# Substitutions in a minibinder against a RelE/ParE family toxin

The binder covers a surface made of an N-terminal strand, nearby helices and their connecting loops, where hydrophobic side chains lie among charged ones. This surface belongs to a type II toxin-antitoxin system RelE/ParE family toxin from Micromonosporaceae.

Target sequence: MDIWFGDNETAELCSRAAKLTARWGAAGGMAVGRRLLQIEAAPTVEALLALPGGLRRDATDDTWMINVGNVAVIRFALDDRTSDGAGTVRVLSVSDQPAGRTRR

The 81-residue minibinder meets it mainly through an N-terminal loop and two helices.

Starting binder sequence: SKNRFSLYAFFSNYYNFLKNIEQESPAEVKEVRERARIVIDRALRKNPPDSELSKLLRAVKEDDTLETVRKLVEYLKRVEQ

Predicted starting complex, target first:
């Protein structure tokens, strides 16, 4: 599925492997990179939603969160905008995994 | 293509994975190569078969090595910047 970023900062962070490595080190950056590859390669929404990482949905804003090992969380929305495939993933943030859980 | 996870972003991450392949399990290596193959085939369908991009993508598809992927990444860096 095509990946788009919700803001310029997130797009720049994910623009190349060196940026991810600078943020999370060699192992963490590779883990985040691998998840982005899996999302891009997913042929359908069903395949995307089957990815591992404690995938959960926030029904209040229709967003999803997926863990990347112990280092990061990718938050995304599913858009109907199609550029060259079945749909679009809009990545809203790639952030450090919090020390404590976000309150609901 | 502003704010898009580009082919350059994809293949720069794939190249980094291949550089560190000895640190990965055989199952993870197989899975990541399969994902790259999916993206390559999709890109080949969207581009003229005689384009430089298509030639570089086929080279990776035929011989998935650090050298073939490096040449693809160098090309993508030039055309996306």
């Amino acid at each position: 599925m095509d990946i788009w970023f919700g803001d310029n900062e997130t797009a720049e962070l994910c623009s190349r492997a060196a940026k991810l490595t600078a943020r999370w080190g060699a192992a963490g950056g590779m883990a985040v990179g691998r998840r982005l590859l899996q999302i891009e390669a997913a042929p359908t929404v069903e395949a995307l939603l089957a990815l591992p990482g404690g995938l959960r949905r926030d029904a209040t804003d229709d967003t999803w969160m997926i863990n990347v090992g112990n280092v990061a969380v990718i938050r995304f929305a599913l858009d109907d905008r199609t550029s060259d495939g079945a749909g679009t993933v809009r990545v809203l943030s790639v952030s450090d995994q919090p020390a404590g859980r976000t309150r609901r | 293509s502003k704010n898009r996870f580009s082919l350059y972003a994809f293949f720069s991450n794939y190249y980094n994975f291949l550089k560190n392949i000895e640190q990965e399990s055989p199952a993870e290596v197989k899975e990541v190569r399969e994902r790259a193959r999916i993206v390559i085939d999709r890109a080949l369908r969207k581009n003229p078969p005689d384009s430089e991009l298509s030639k570089l993508l086929r080279a990776v598809k035929e011989d998935d090595t650090l050298e073939t992927v490096r040449k693809l990444v160098e090309y993508l860096k030039r055309v996306e910047q």

All structures and binding effects here are computed estimates, with no experimental test behind them. Each candidate carries one or more binder substitutions and is built from, and compared with, the best design so far.

## Phe5Ser and Glu24Ile

Binder loop residue Phe5 forms a backbone hydrogen bond with target Ile3 and rests against target Ile3, Phe5, Leu36, Leu37 and Glu40. In another binder loop, Glu24 touches target Met30 and forms a salt bridge with target Arg34.

The pair is predicted to be strongly affinity-lowering. No reliable binding pose emerges. Losing an aromatic anchor and a charge pair could explain this, though their effects cannot be separated.

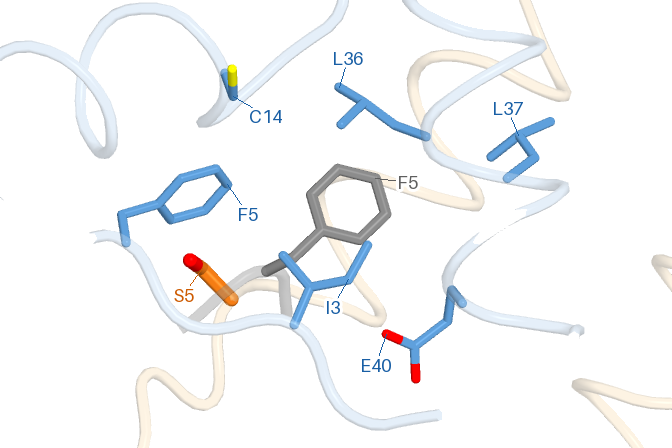
Phe5Ser is overlaid on the earlier pose, with the old side chain gray, the new one orange and target residues, including Ile3, Phe5 and Leu36, blue. Only one of the repeated predictions is pictured each time, with dashes for its possible hydrogen bonds; the description keeps to bonds found in a majority of the models.

## Lys46Ser

Lys46, in the binder's second helix, only grazes target Asp2. With Lys46Ser, the binder is predicted to rank alongside the best design so far. Serine makes no lasting contact, while binder Arg42 gains a salt bridge to target Asp2. The lysine seems dispensable.

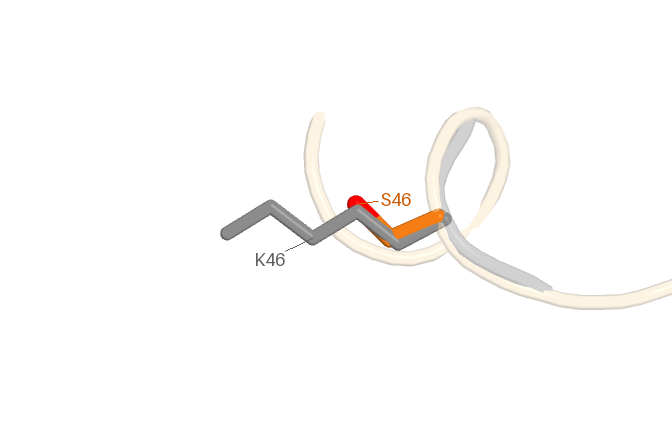
Lys46Ser is shown with the old binder overlaid on the new pose.

## Phe5Tyr

This substitution adds a hydroxyl to the binder ring that meets target Ile3, Phe5, Leu36, Leu37 and Glu40. The modeled grip loosens. Tyrosine keeps the backbone hydrogen bond but loses both leucines, suggesting that this hydrophobic patch accommodates a polar tip poorly.

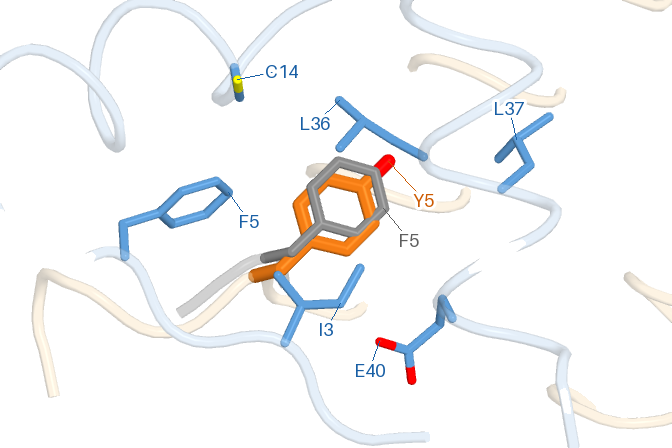
Phe5Tyr is shown among target Ile3, Phe5, Leu36, Leu37 and Glu40.

## Phe10His

Phe10, in the binder's first helix, lies against target Leu37 and Glu40. Phe10His is predicted to lower affinity. Histidine still touches the leucine and hydrogen-bonds to the glutamate, but that bond apparently does not repay the loss of a larger, nonpolar ring.

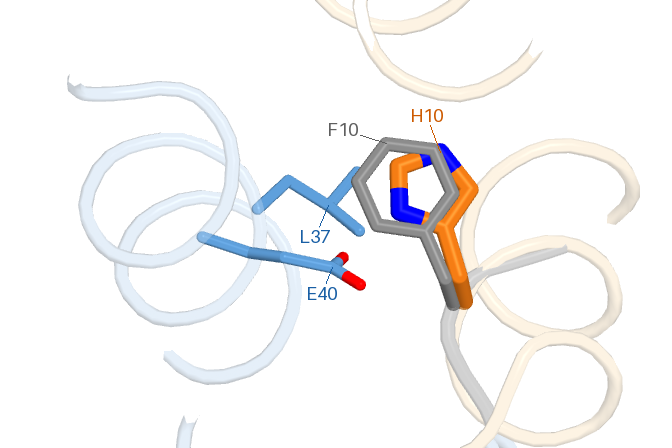
Phe10His is shown beside target Leu37 and Glu40.

## Tyr8Phe and Lys46Gln

Binder Tyr8, in the first helix, leans on target Arg16, while binder Lys46 skims target Asp2. This candidate ranks below the best design so far in predicted binding.

Phe8 only brushes target Ser15 and Arg16, and Gln46 has no stable partner. The tolerance of serine at position 46 points toward the missing tyrosine hydroxyl as the cause, without proving it.

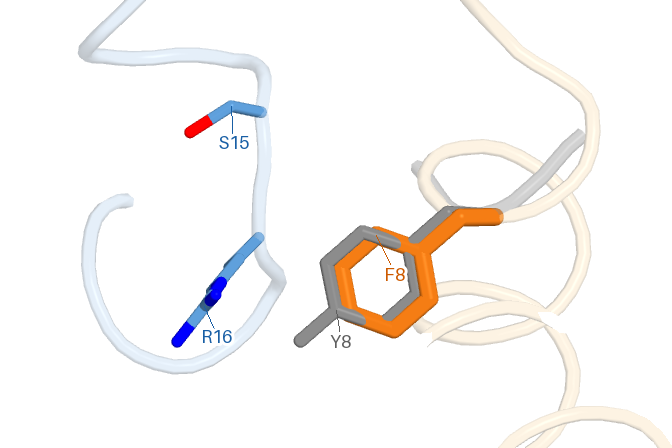
Tyr8Phe is shown beside target Ser15 and Arg16.

## Asn3Glu and Val39Tyr

Binder loop residue Asn3 pairs with the backbone of target Phe5, touches target Phe5 and Ala11, and hydrogen-bonds to target Asn8. Val39, in the binder's second helix, contacts target Ala41.

The predicted grip loosens sharply. The pose shifts, Glu3 keeps only the backbone bond, and Tyr39 touches and hydrogen-bonds to target Glu40. Either the new charge or the added bulk could be disturbing the fit.

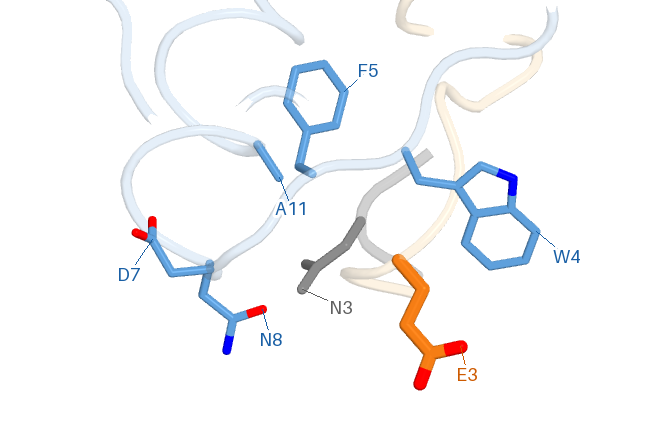
Asn3Glu is shown with target Trp4, Phe5, Asp7, Asn8 and Ala11.

## Asn16Pro and Asn20Ser

In the binder's first helix, Asn16 touches target Ala17 and Asn20 touches target Met30. The variant is computed to be strongly affinity-lowering.

Pro16 scarcely reaches target Met30, Ser20 has no persistent contact, and binder Glu24 loses its salt bridge. Proline lacks the backbone hydrogen that a helix uses for bonding, so distortion is plausible, although serine may contribute.

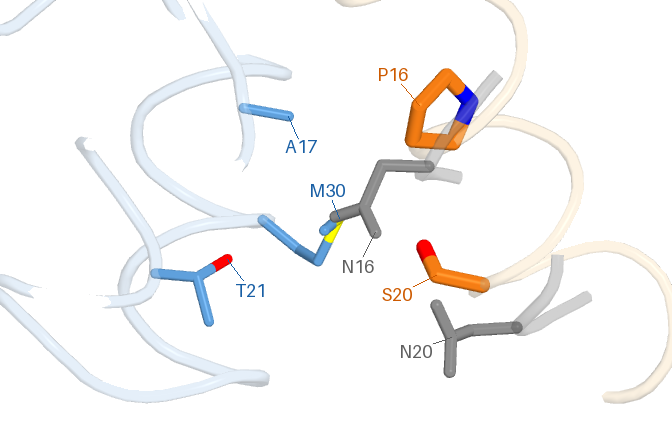
Asn16Pro and Asn20Ser are shown with target Ala17, Thr21 and Met30.

## Glu28Met

Glu28, in the binder's second helix, has no consistent contact with the target. With Glu28Met, the binder is expected to rank above the best design so far, and the substitution is carried forward.

Methionine settles against target Gln38 and the pose shifts. Binder Ala9 gains a backbone hydrogen bond with target Ser15, and binder Phe17 reaches target Leu37, while some other contacts lapse. A flexible, nonpolar side chain may help both directly and by reseating the binder.

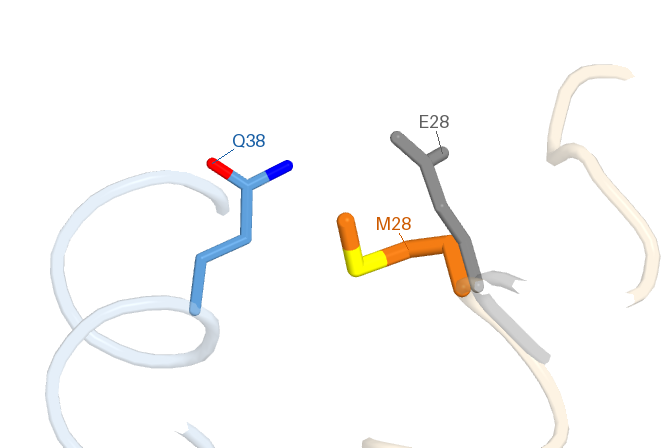
Glu28Met is shown near target Gln38, with the old binder overlaid on the new pose.

## Arg4Met

Binder loop residue Arg4 forms a salt bridge with target Asp2 and lies against target Trp4. The modeled grip of the Arg4Met variant neither tightens nor loosens. Methionine gives up the salt bridge but keeps the tryptophan contact, so a long, flexible chain may matter more here than charge.

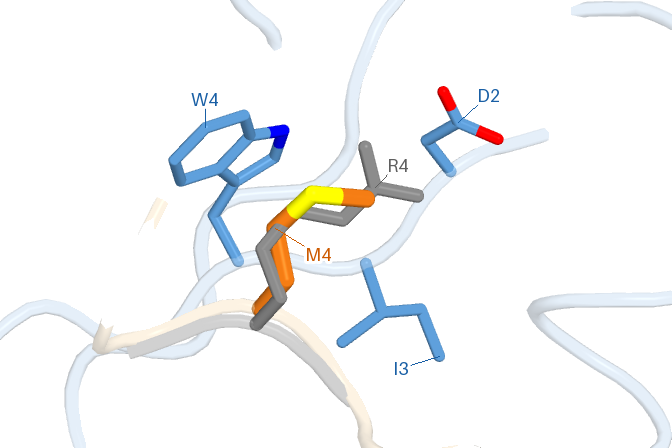
Arg4Met is shown with target Asp2, Ile3 and Trp4.

## Ala9Gln and Phe17Trp

In the binder's first helix, Ala9 touches target Ser15 and shares a backbone hydrogen bond with it, while Phe17 meets target Leu37. Together, the substitutions are predicted to lower affinity.

Gln9 bonds to the backbone of target Ala11 and Cys14, and Trp17 retains the leucine contact, but binder Ser12 loses its bond to target Ala17. One or both larger side chains may crowd this face of the helix.

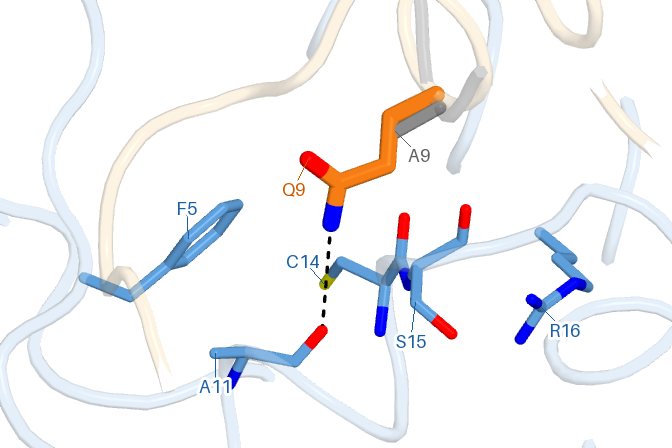
Ala9Gln is shown with target Ala11, Cys14 and Ser15.

## Arg4Tyr

An aromatic ring now replaces the binder arginine that contacts target Asp2 and Trp4. The candidate ranks far below the best design so far in predicted binding.

Tyrosine touches target Trp4, Phe5 and Ala11. Methionine also gave up the salt bridge without a penalty, so the likelier problem is fitting a rigid, broad ring into this loop.

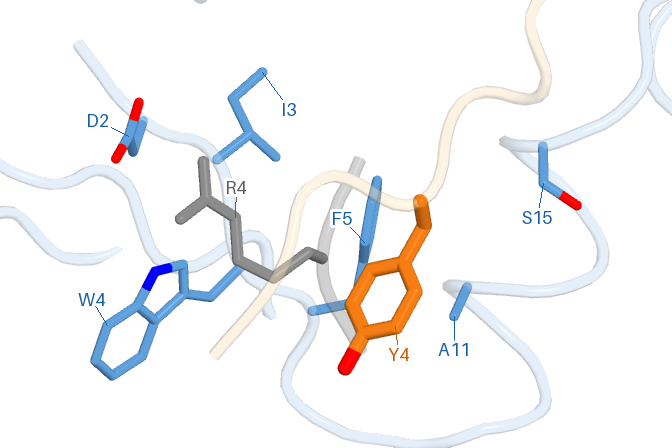
Arg4Tyr is shown with target Asp2, Trp4, Phe5 and Ala11.

## Ser12Gln

Ser12, in the binder's first helix, hydrogen-bonds to the backbone of target Ala17. The predicted grip is essentially unchanged with glutamine. The longer side chain preserves that bond, which probably explains the tolerance. The Glu28Met design remains the best so far.

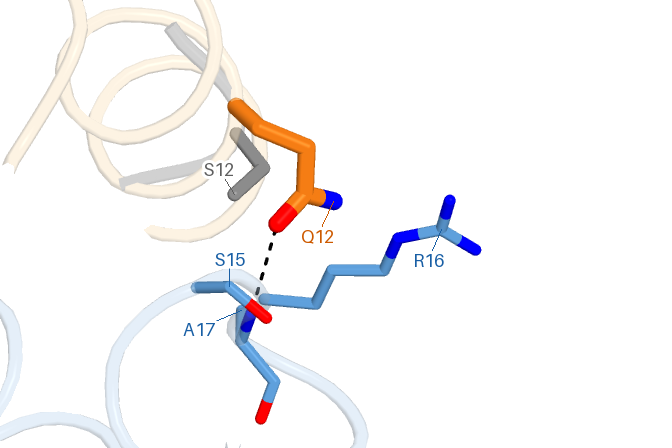
Ser12Gln is shown with target Ser15, Arg16 and Ala17.

## Asn3His

Binder Asn3 hydrogen-bonds to target Asn8 and to the backbone of target Phe5. Asn3His is computed to be affinity-lowering. Histidine keeps both bonds and adds packing against both residues, so the contacts do not explain the decline.

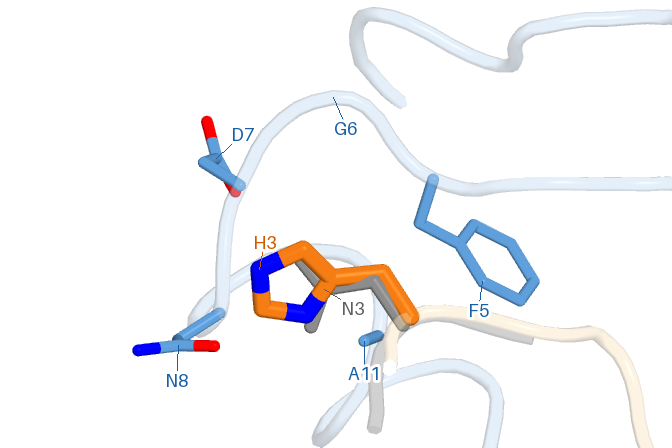
Asn3His is shown with target Phe5, Asn8 and Ala11.

## Asn13His

In the current pose, Asn13 of the binder's first helix touches only target Gly33. With Asn13His, the binder is predicted to outrank the best design so far, and the substitution is kept along with Glu28Met.

The pose shifts, and histidine bonds to the backbone of target Cys14 while nestling among target Arg16, Ala17, Leu20 and Leu37. Its ring seems to suit a site that offers both nonpolar surface and a backbone hydrogen-bond partner.

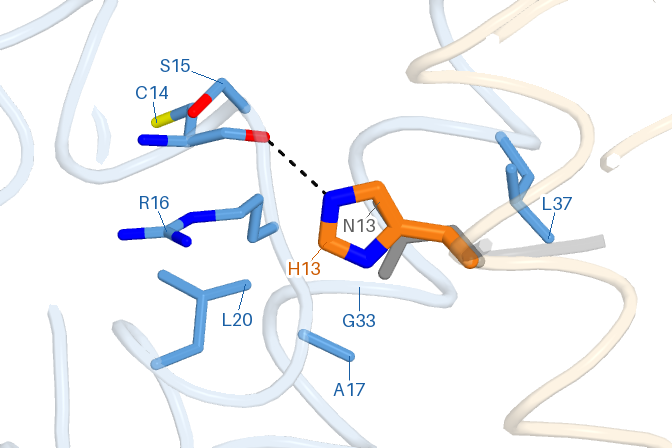
Asn13His is shown among target Cys14, Arg16, Ala17, Leu20 and Leu37.

## Arg42Glu

Arg42, in the binder's second helix, forms a salt bridge with target Glu40 and bonds to the backbone of target Glu40 and Ala41. With glutamate, the modeled grip loosens.

Glu42 holds none of these contacts, and binder His13 loses much of its packing. The reversed charge is probably repelled by target Glu40.

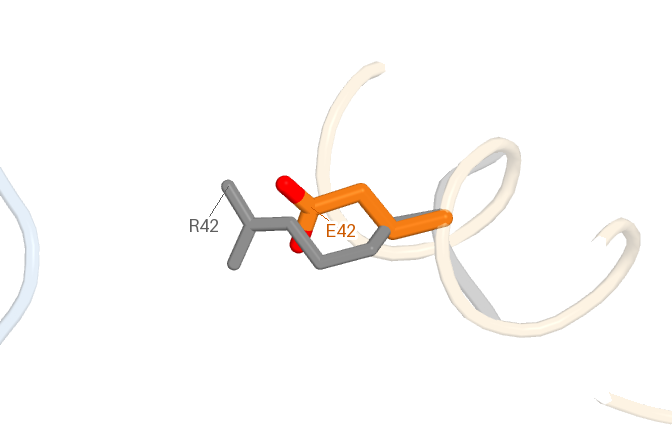
Arg42Glu is shown with the old binder overlaid on the new pose.

## Arg35Trp and Ala43Glu

In the binder's second helix, Arg35 lies against target Gln38 and Ala41, whereas binder Ala43 has no regular target partner. The pair is predicted to be affinity-enhancing, and both substitutions are carried forward.

Trp35 spreads across target Arg34, Leu37, Gln38 and Ala41, while binder Glu43 stays unengaged. Broad coverage of the target helix by the indole ring is a plausible reason, but neither substitution is tested alone.

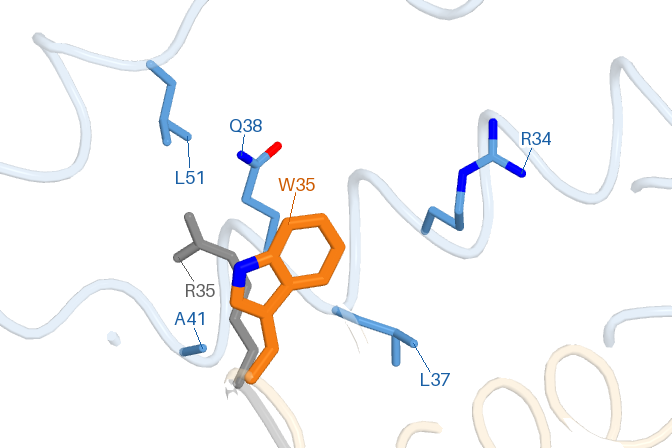
Arg35Trp is shown with target Arg34, Leu37, Gln38 and Ala41.

## Asn20Asp

Binder Asn20 rests on target Met30. With Asn20Asp, the binder is expected to rank level with the best design so far, which stays in place. Aspartate keeps the contact, suggesting that its similar shape is enough and its charge matters little.

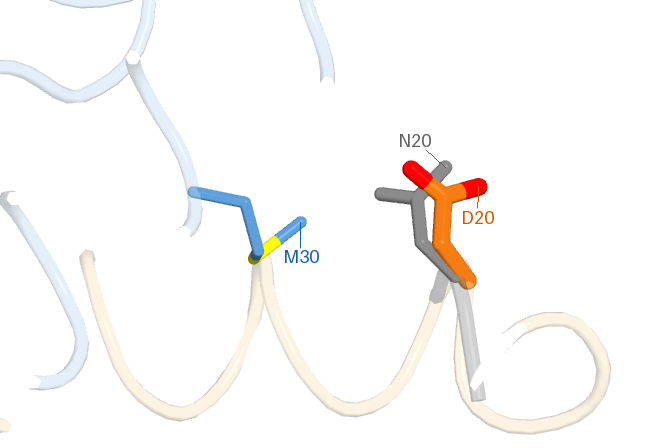
Asn20Asp is shown beside target Met30.

## Arg42Lys

Lysine replaces the binder arginine that engages target Glu40 and Ala41. The predicted grip is about the same, and arginine is retained.

Lysine loses the backbone bonds but forms salt bridges with target Asp2 and Glu40. Taken with Arg42Glu, this suggests that positive charge is the main requirement here.

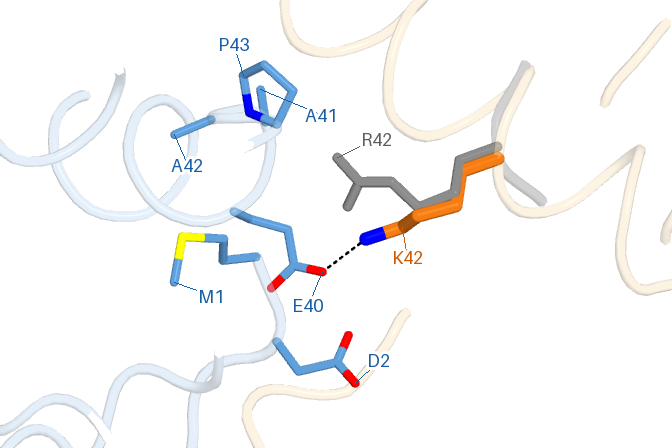
Arg42Lys is shown with target Asp2, Glu40 and Ala41.

## Val32Ala

Val32, in the binder's second helix, touches target Arg34. Val32Ala is predicted to be affinity-preserving and is not adopted. Alanine loses the contact, but binder Glu24 now lies against that arginine, perhaps compensating.

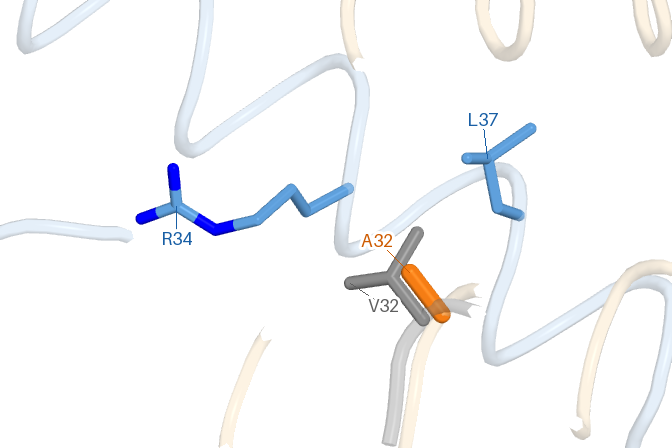
Val32Ala is shown with target Arg34 and Leu37.

## The resulting design

The best design overall carries Asn13His, Glu28Met, Arg35Trp and Ala43Glu. It is predicted to bind far better than the starting design, and its interface is modeled with confidence.

Final binder sequence: SKNRFSLYAFFSHYYNFLKNIEQESPAMVKEVREWARIVIDRELRKNPPDSELSKLLRAVKEDDTLETVRKLVEYLKRVEQ

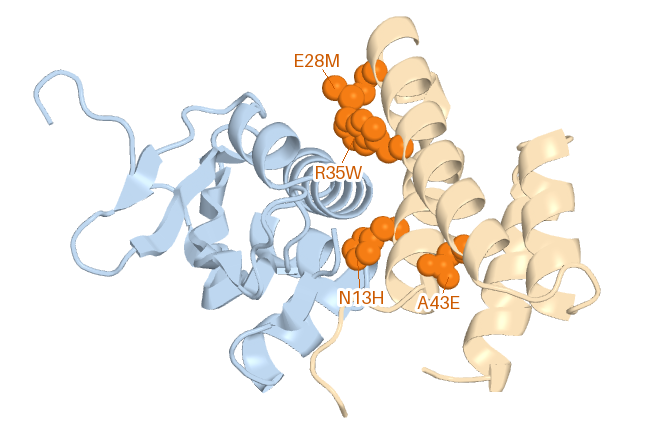
The final complex shows the target in pale blue and the binder in pale orange, with side chains that differ from the start as orange spheres.

## What this target wants from a binder

Along the target's strand, the predictions favor a binder loop that pairs backbone to backbone with target Ile3 and Phe5. In that loop they prefer asparagine at position 3, a flexible arginine or methionine at 4, and phenylalanine at 5 for the hydrophobic patch.

On the binder's first helix, they favor phenylalanine at 10, beside target Leu37, and histidine at 13, which combines packing with a bond to the backbone of target Cys14. On the second helix, they favor methionine at 28, which ends up against target Arg34, and a positive charge at 42, facing target Glu40. Tryptophan at binder position 35 covers the target helix between those sites, though its predicted benefit is seen only together with Ala43Glu. Binder positions 12, 20, 32 and 46 each tolerate the single substitution tried.

The predictions disfavor tyrosine at binder positions 4 and 5, histidine at 3 and 10, and negative charge at 42. Paired substitutions also suggest caution about shrinking position 5, removing the hydroxyl at 8, or putting proline into the first helix. Extra contacts alone are a poor guide, since several candidates add hydrogen bonds or packing and still lose predicted affinity.